Side-chain substitutions in an antibody Fv against an MmcQ/YjbR family protein

The target is an MmcQ/YjbR family DNA-binding protein from Pandoraea: MPSTISNSLLWIFEPLENDETFIPRKMFGADVAYVHGEQCLAVIDRDAPWDGLLVCTSREHHASLMGEMPVLRPHPVLGKWLYLPQSEAEFESVARHLTARVLAGDPRIGVEPKPRKPRKPRQPGK

The starting binder is an antibody Fv: VH: QVQLQESGPGLVKPSETLSLTCTVSGGSDDLVAWSWVRQPPGKGLEWIGYIYEDGRARYNPSLKSRLTISVDMSKSQFSLTLSSATAADTAVYYCARIQQRRRARAIDYWGQGTLVTVSS VL: DIVMTQSPLSLPVTPGEPASISCRSSQSLLLGNGYNYLAWYLQKPGQSPQLLIYLASNRASGVPDRFSGSGSGTDFTLKISRVEAEDVGVYYCMQTLRSPFTFGQGTRLEIK

A model of the two together, with the target as the first chain:
């Protein structure tokens, strides 16, 4: 994948841009939103099942989130996460609901990101 | 282990621009904000602002009209400029890192501080 | 702006005795995720501040267990179960829920 591929779903992150903790990151073909120090959402604009919105969560929250938003389903490859396909008729409304839950600090959304590995020192460090 | 070091002139004339640079070493965390805090001699701490590596910044409204924070990721540096300096800007200036992992949102590393005196 | 008010501002303590510092915010620091965005710092004489407590009650790495934080919403407390000589300095609470981030006025802890 080219490192500069445009992502047509970045509009989903617009409500997050005013949150002081929001950090967007580009990752191989995806854009990821970190909010409140957690990895919360990813948007991908490729071929199914990589065409839509991923909710970064754990299996213990699936029943609650899918009960509230029945169009969500476990991602067929990243099964700990939930997936909202872009093809859903309710895509935009559910995506906006999810960003509102993230801003509110919904404890069902967000996973602890792994610490980035330290770079090799080029100057004296400790 | 992260180290932060302030550098810049310790004396600034009134109406001139106060300018400081913070050099960061030892860190690799990308979920942090880089911040400035100041402390007038004998007084409490005042948050100035922060900046993310992508350039997004937030400023204390009390200073915003005179304040710029910038970052140069290629040099592991971020900077502060405060235009139209007055004696009220005399303070020890600290650079700092705001950690956001584990929902912390707190300053976990401080520089040693550098005194800037605004005087004729 | 969220105003942070500490009390007492001066706290003389006999070594070995407990100490307690109060911090009150003008708005709730509790977010929907259940966390309070309140930190405590100690500035020892001649030093930069250092983090003691984050999220109201979590001790930072290397901080002795005689330090504890508690509270929620608008009322927070830092306690030192047995004050030692190296605990001398100025203690600050800080909120990071909303810009501008704000500190309390500081509590100077001194040995009697």
């Amino acid at each position: 994948m080219p490192s500069t591929i445009s992502n047509s779903l970045l509009w989903i992150f617009e409500p997050l841009e005013n949150d002081e903790t929001f950090i967007p990151r580009k990752m191989f073909g995806a854009d990821v939103a970190y909010v409140h120090g957690e990895q919360c959402l990813a948007v991908i604009d490729r071929d199914a099942p990589w065409d839509g919105l991923l909710v970064c969560t754990s299996r213990e929250h699936h029943a609650s989130l899918m009960g509230e938003m029945p169009v969500l389903r476990p991602h067929p490859v990243l099964g700990k996460w939930l997936y909202l396909p872009q093809s859903e008729a309710e895509f935009e409304s559910v995506a906006r609901h999810l960003t509102a839950r993230v801003l509110a600090g919904d404890p069902r959304i967000g996973v602890e990101p792994k610490p980035r590995k330290p770079r090799k020192p080029r100057q004296p460090g400790k | 282990q992260v180290q932060l070091q302030e550098s810049g002139p310790g004396l600034v004339k009134p109406s001139e621009t106060l300018s400081l640079t913070c050099t960061v070493s030892g860190g690799s965390d990308d979920l942090v904000a880089w911040s400035w805090v100041r402390q007038p001699p004998g007084k409490g701490l005042e948050w100035i602002g922060y900046i993310y590596e992508d350039g997004r910044a937030r400023y204390n409204p009390s200073l915003k009209s005179r304040l710029t924070i910038s970052v140069d990721m290629s040099k592991s540096q971020f900077s502060l400029t405060l235009s139209s300096a007055t004696a009220a800007d005399t303070a020890v200036y600290y650079c700092a890192r705001i950690q956001q992992r584990r929902r912390a949102r707190a300053i976990d590393y401080w520089g040693q501080g550098t005194l800037v005196t605004v005087s004729s | 702006d969220i105003v942070m008010t500490q009390s007492p501002l001066s706290l003389p303590v006999t070594p070995g005795e407990p100490a307690s510092i109060s911090c009150r915010s003008s708005q709730s620091l509790l977010l929907g995720n259940g966390y309070n965005y309140l930190a405590w710092y100690l500035q020892k004489p001649g030093q930069s501040p250092q983090l003691l407590i984050y999220l109201a009650s979590n001790r930072a790495s290397g901080v002795p267990d005689r330090f504890s934080g508690s509270g929620s919403g608008t009322d927070f407390t830092l306690k030192i179960s047995r004050v030692e000589a190296e605990d001398v300095g100025v203690y600050y609470c800080m909120q990071t829920l909303r810009s501008p981030f704000t500190f309390g006025q500081g509590t100077r802890l001194e040995i009697k």

All structures and binding effects described here are computed; none is measured. Binder residues carry the prefix HC (heavy chain) or LC (light chain) and are numbered sequentially along each chain, not by an antibody scheme. Residues without a prefix belong to the target.

The site is made largely of loops. An acidic loop containing D19 and E20 leads into the strand I23 to R25, while H36 and G37 lie between the strand residues Y34 and E38. A helix ending at A104, followed by a long loop that includes G105, E112, P113 and R116, completes the surface. Each variant is built on, and compared with, the best design so far, called the incumbent.

1. The first variant is HC Y50L/LC L31S. In the starting design, HC Y50 in CDR-H2 hydrogen-bonds to the side chain and backbone of E20, and LC L31 in CDR-L1 rests against H36. The binder with these substitutions is predicted to bind far less avidly than the incumbent. It cannot be placed reliably on the target, so its contacts are unknown. Leucine has no hydroxyl for E20, and serine offers H36 little surface, so either loss could be responsible. The starting design remains the incumbent.

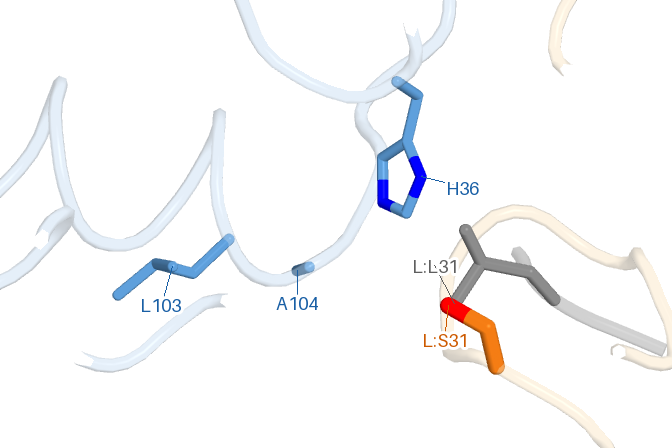
LC L31S is shown near H36, L103 and A104, with the old side chain in gray, the new one in orange and target residues in blue. Throughout, dashed lines are the polar contacts of just the one model drawn; the text counts only contacts that most of the models share.

2. HC R102N replaces a CDR-H3 arginine whose backbone hydrogen-bonds to E112. Relative to the incumbent, this variant is predicted to bind better. The asparagine lies against E112, and its backbone now bonds to the backbone of G37. Since the new bond involves only main-chain atoms, the shorter side chain probably helps by letting the loop settle differently. HC R102N is carried forward.

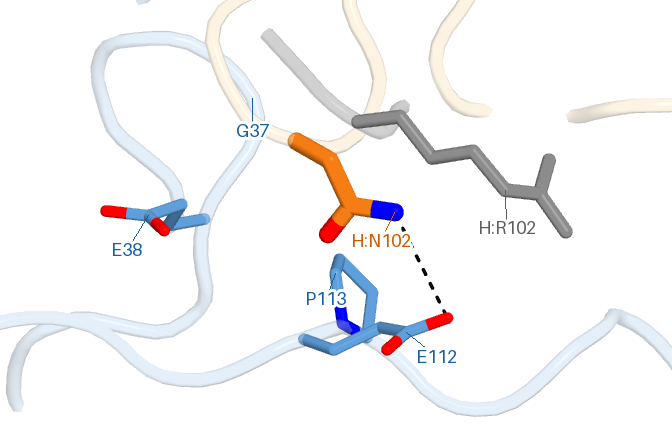
HC R102N is shown with target residues G37, E38, E112 and P113.

3. HC R105L replaces a CDR-H3 arginine that forms a salt bridge with E20 and leans on T21. With leucine in place, predicted binding falls. The T21 contact survives, but the salt bridge is gone, as are the hydrogen bond from the LC S99 side chain to E20 and the packing of HC N102 against E112. A hydrocarbon side chain apparently replaces the arginine's aliphatic stem but leaves the carboxylate short of a partner. The incumbent stands.

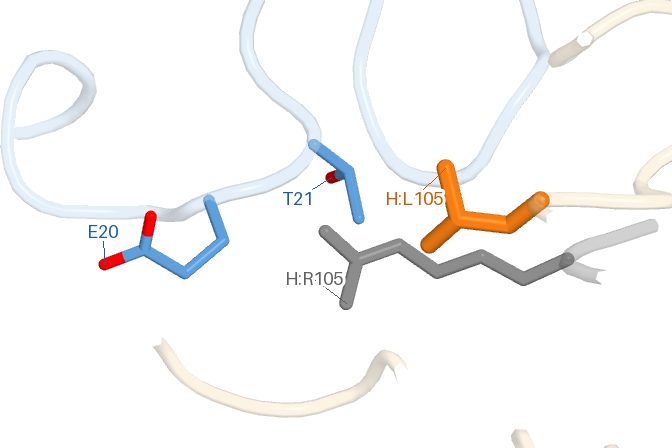
HC R105L is shown with target residues E20 and T21.

4. In HC R103S/LC F101V, the outgoing CDR-H3 arginine lies along E38 and pairs with its charge, while the CDR-L3 phenylalanine only grazes E20. In silico, the pair should lower affinity for the target. The serine bonds to the backbone of H36 but gives up E38, and the valine makes no lasting contact. LC S99 now packs against E20, but HC R105 loses its salt bridge there. Poorer pairing with these glutamates is a plausible cause, although the substitutions cannot be judged separately. Neither is kept.

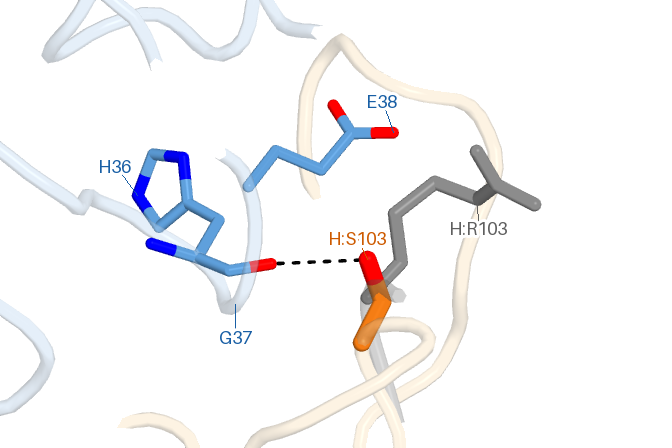
HC R103S is shown with target residues H36, G37 and E38.

5. HC R58W/R103H exchanges arginines that each form a salt bridge and pack with a glutamate: HC R58 in CDR-H2 with E20, and HC R103 with E38. The resulting binder is expected to bind more avidly than the incumbent. The tryptophan covers D19 and E20. The histidine stays against E38, hydrogen-bonds to it, and engages the H36 backbone through its own side chain and backbone. HC Y50 also gains packing with E20, and HC R56 with F22. Close fit and hydrogen bonding seem able to compensate for these particular salt bridges. Both substitutions enter the incumbent.

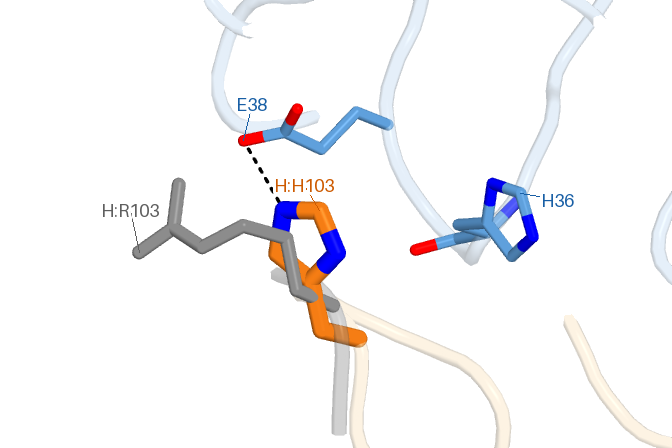
HC R103H is shown with target residues H36 and E38.

6. LC Y37L alters a CDR-L1 tyrosine that just brushes H36. Relative to the incumbent, the variant is predicted to bind about the same. The leucine has no persistent contact with the target, which suggests that the ring contributes little in this setting. The tyrosine stays.

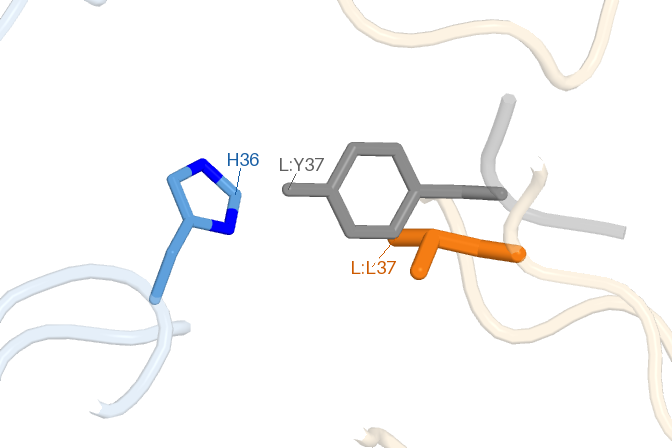
LC Y37L is shown with target residue H36.

7. HC A104K/LC L31F changes a CDR-H3 alanine with no regular target partner and the CDR-L1 leucine that rests on H36. With both in place, modelled binding rises. The lysine likewise finds no partner, but the phenylalanine spans H36, A104 and G105, and LC Y37 now packs against H36 and hydrogen-bonds to it. A broad ring may fill the space between H36 and the helix end better than leucine does, though an indirect contribution from the lysine cannot be excluded. This variant becomes the incumbent.

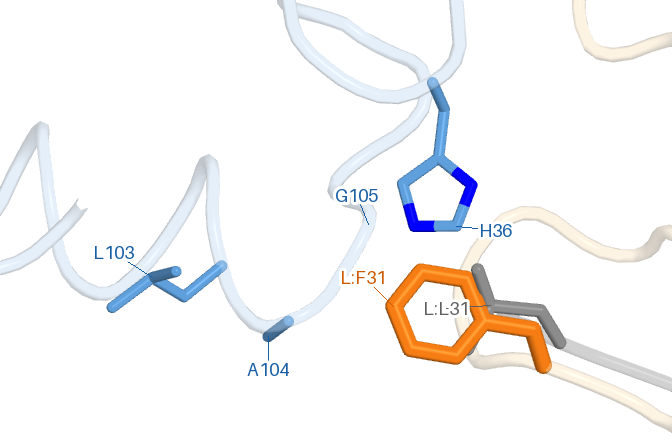
LC L31F is shown with target residues H36, L103, A104 and G105.

8. The next variant is HC Y52L/LC Y37W. HC Y52 in CDR-H2 bonds to the E20 backbone and lies over E20 and I23, while LC Y37 packs and hydrogen-bonds with H36. In silico, these substitutions should lower affinity. The leucine only skims E20 and F22, and the tryptophan touches H36 without the hydrogen bond. Neighbors rearrange: HC Y50 and HC R56 gain bonds to the target backbone, but HC Q100 leaves I23 and LC F31 leaves A104. The likely cost is that neither replacement combines a ring with a hydroxyl as tyrosine does. Both tyrosines are retained.

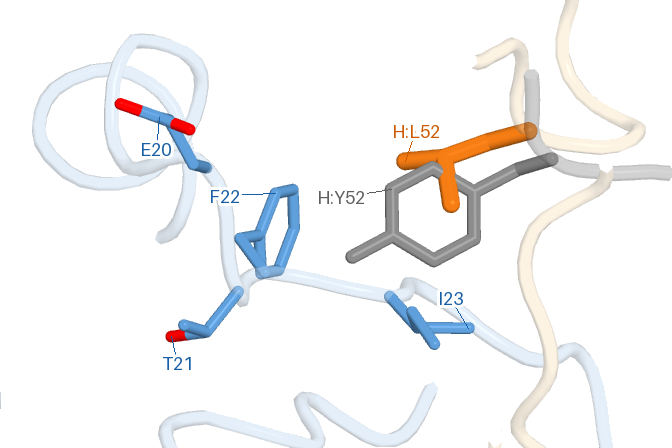
HC Y52L is shown with target residues E20, T21, F22 and I23.

9. HC R101L replaces a CDR-H3 arginine that, in the incumbent, simply sits against P113. The binder with leucine is expected to bind about as avidly as the incumbent. Leucine makes the same contact, while HC N102 gains a hydrogen bond to E112 and the HC D30 backbone loses its bond to R25. The proline appears to need nonpolar surface, which either side chain can supply. The incumbent is unchanged.

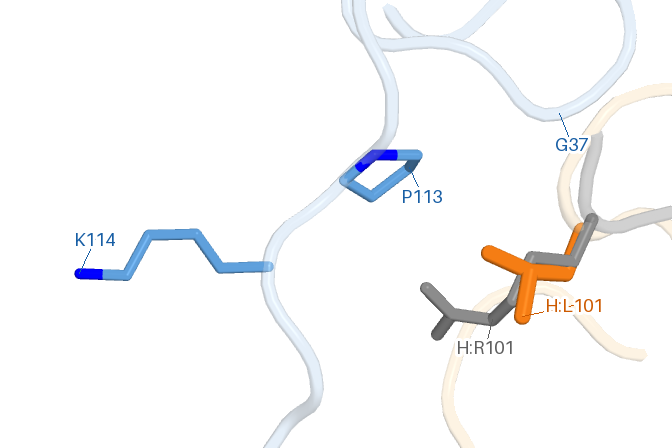
HC R101L is shown with target residues G37, P113 and K114.

10. HC G27N/W58R changes a CDR-H1 glycine that has no stable target contact and restores arginine where tryptophan lies against E20. Relative to the incumbent, the variant is computed to bind about the same. The asparagine remains unengaged. The arginine packs with E20, recovers its salt bridge and bonds to the N18 backbone, while HC Q100 slips off I23. Tryptophan and arginine thus look like comparable partners for this loop. That hints at a larger role for HC R103H in variant 5, without isolating it. The variant is not adopted.

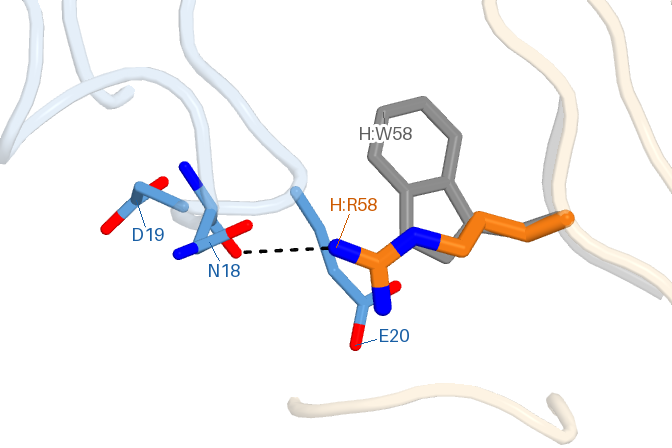
HC W58R is shown with target residues N18, D19 and E20.

11. HC N102L/LC F101Y replaces the asparagine that touches E112 and shares a backbone bond with G37, along with the phenylalanine at the edge of E20. With these in place, predicted binding falls. Locally, both look accommodated: leucine keeps the asparagine's contacts and adds P113, and tyrosine hydrogen-bonds to E20. Those contacts do not explain the decline. The cost may lie in CDR-L1, where LC F31 loses G105 and LC Y37 lets go of H36. The incumbent stands.

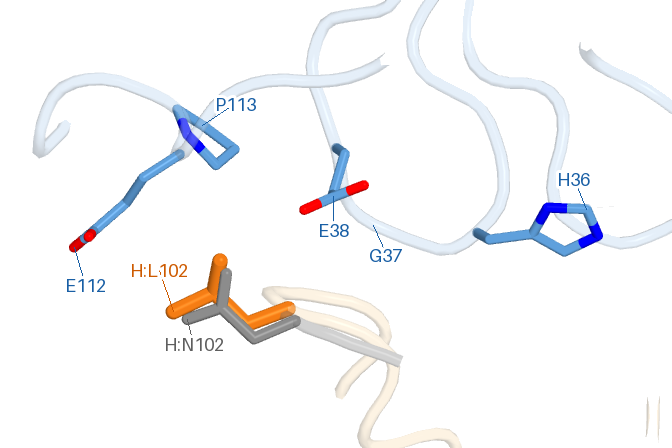
HC N102L is shown with target residues H36, G37, E38, E112 and P113.

12. HC D30E/L31V makes conservative changes in CDR-H1. HC D30 packs and forms salt bridges with R25 and R116, and its backbone bonds to R25. HC L31 nestles among I23, Y34 and P113. In silico, the pair should lower affinity. Glutamate keeps the backbone bond and touches Y34 and R116, but forms no salt bridge. Valine retains the leucine's partners and adds G37, while farther off LC Y37 loses its bond to H36. The likeliest reading is that charge alone is insufficient, and that an extra methylene misplaces the carboxylate. Neither substitution is kept.

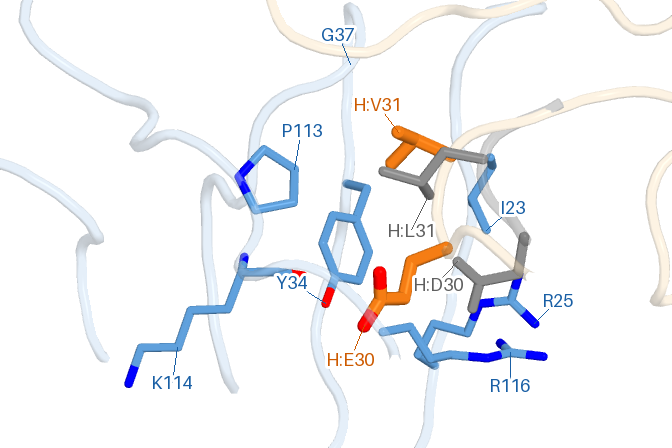
HC D30E/L31V is shown with target residues including I23, R25, Y34, P113 and R116.

13. HC D30I/L31Y revisits the aspartate paired with R25 and R116 and the leucine on I23, Y34 and P113. This binder is predicted to bind less avidly than the incumbent. Isoleucine touches the arginines but cannot pair with their charges, and tyrosine keeps Y34 and P113 but misses I23. LC Y37 also parts from H36. Loss of the salt bridges is shared with variant 12 and is a plausible cause, although HC L31 changes in both. The incumbent is retained.

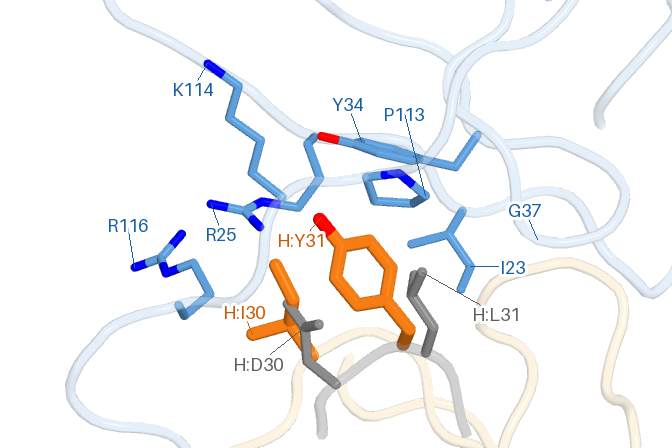
HC D30I/L31Y is shown with target residues including I23, R25, Y34, P113 and R116.

14. HC E53Y/D54L replaces adjacent acidic residues in CDR-H2. HC E53 has no consistent target contact, and HC D54 only just reaches P24. Relative to the incumbent, the variant is predicted to bind worse. The tyrosine makes glancing contact with R25, R119 and P121, as the leucine does with P24. HC R56 and HC H103 gain bonds to the target backbone, but HC D30 loses its backbone bond to R25 and HC Q100 leaves I23. The acids may attract this arginine-rich flank from a distance, though the contacts do not settle the matter. The incumbent stands.

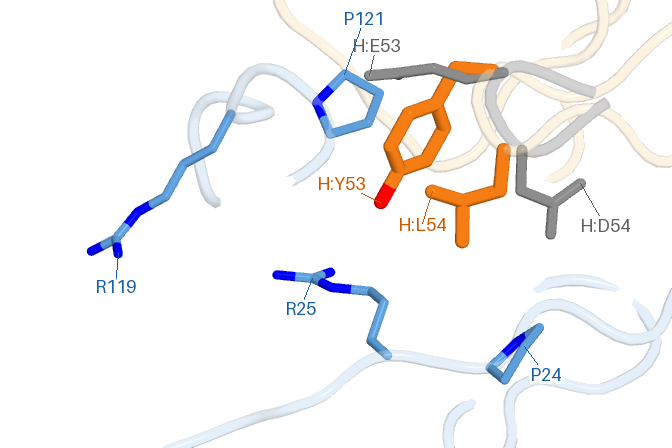
HC E53Y/D54L is shown with target residues P24, R25, R119 and P121.

The best design overall is variant 7, which carries HC R58W/R102N/R103H/A104K and LC L31F. It is predicted to bind far better than the starting Fv, and its interface is modelled with confidence.

Its sequence is: VH: QVQLQESGPGLVKPSETLSLTCTVSGGSDDLVAWSWVRQPPGKGLEWIGYIYEDGRAWYNPSLKSRLTISVDMSKSQFSLTLSSATAADTAVYYCARIQQRNHKRAIDYWGQGTLVTVSS VL: DIVMTQSPLSLPVTPGEPASISCRSSQSLLFGNGYNYLAWYLQKPGQSPQLLIYLASNRASGVPDRFSGSGSGTDFTLKISRVEAEDVGVYYCMQTLRSPFTFGQGTRLEIK

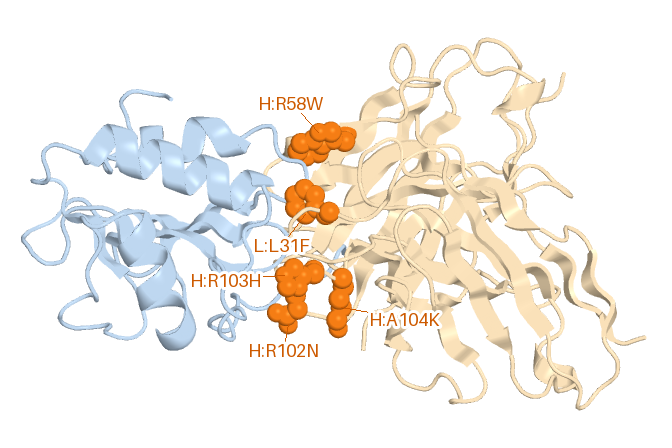
The final complex is shown with the target in pale blue, the binder in pale orange and the side chains that differ from the start as orange spheres.

Against this target, the predictions favor a binder that surrounds E20 with complementary groups: a positive charge at HC 105, tyrosines at HC 50 and HC 52, and a hydrogen-bonding serine at LC 99. Tryptophan and arginine both seem to serve at HC 58. Along H36 to E38, they favor backbone pairing by CDR-H3, with asparagine at HC 102 and a side chain at HC 103, such as histidine, that reaches E38. The favored design also sets aromatic rings at LC 31 and LC 37 around H36, aspartate at HC 30 against R25 and R116, and leucine at HC 31 on the patch formed by I23, Y34 and P113. HC 101 appears to need only nonpolar surface.

The predictions disfavor replacing the hydrogen-bonding tyrosines or HC R105 with leucine, shrinking HC 103 or LC 31 to serine, lengthening or neutralizing HC D30, and removing the acids at HC 53 and HC 54. Most of these preferences come from paired substitutions and are less certain than those isolated at HC 101, HC 102 and HC 105.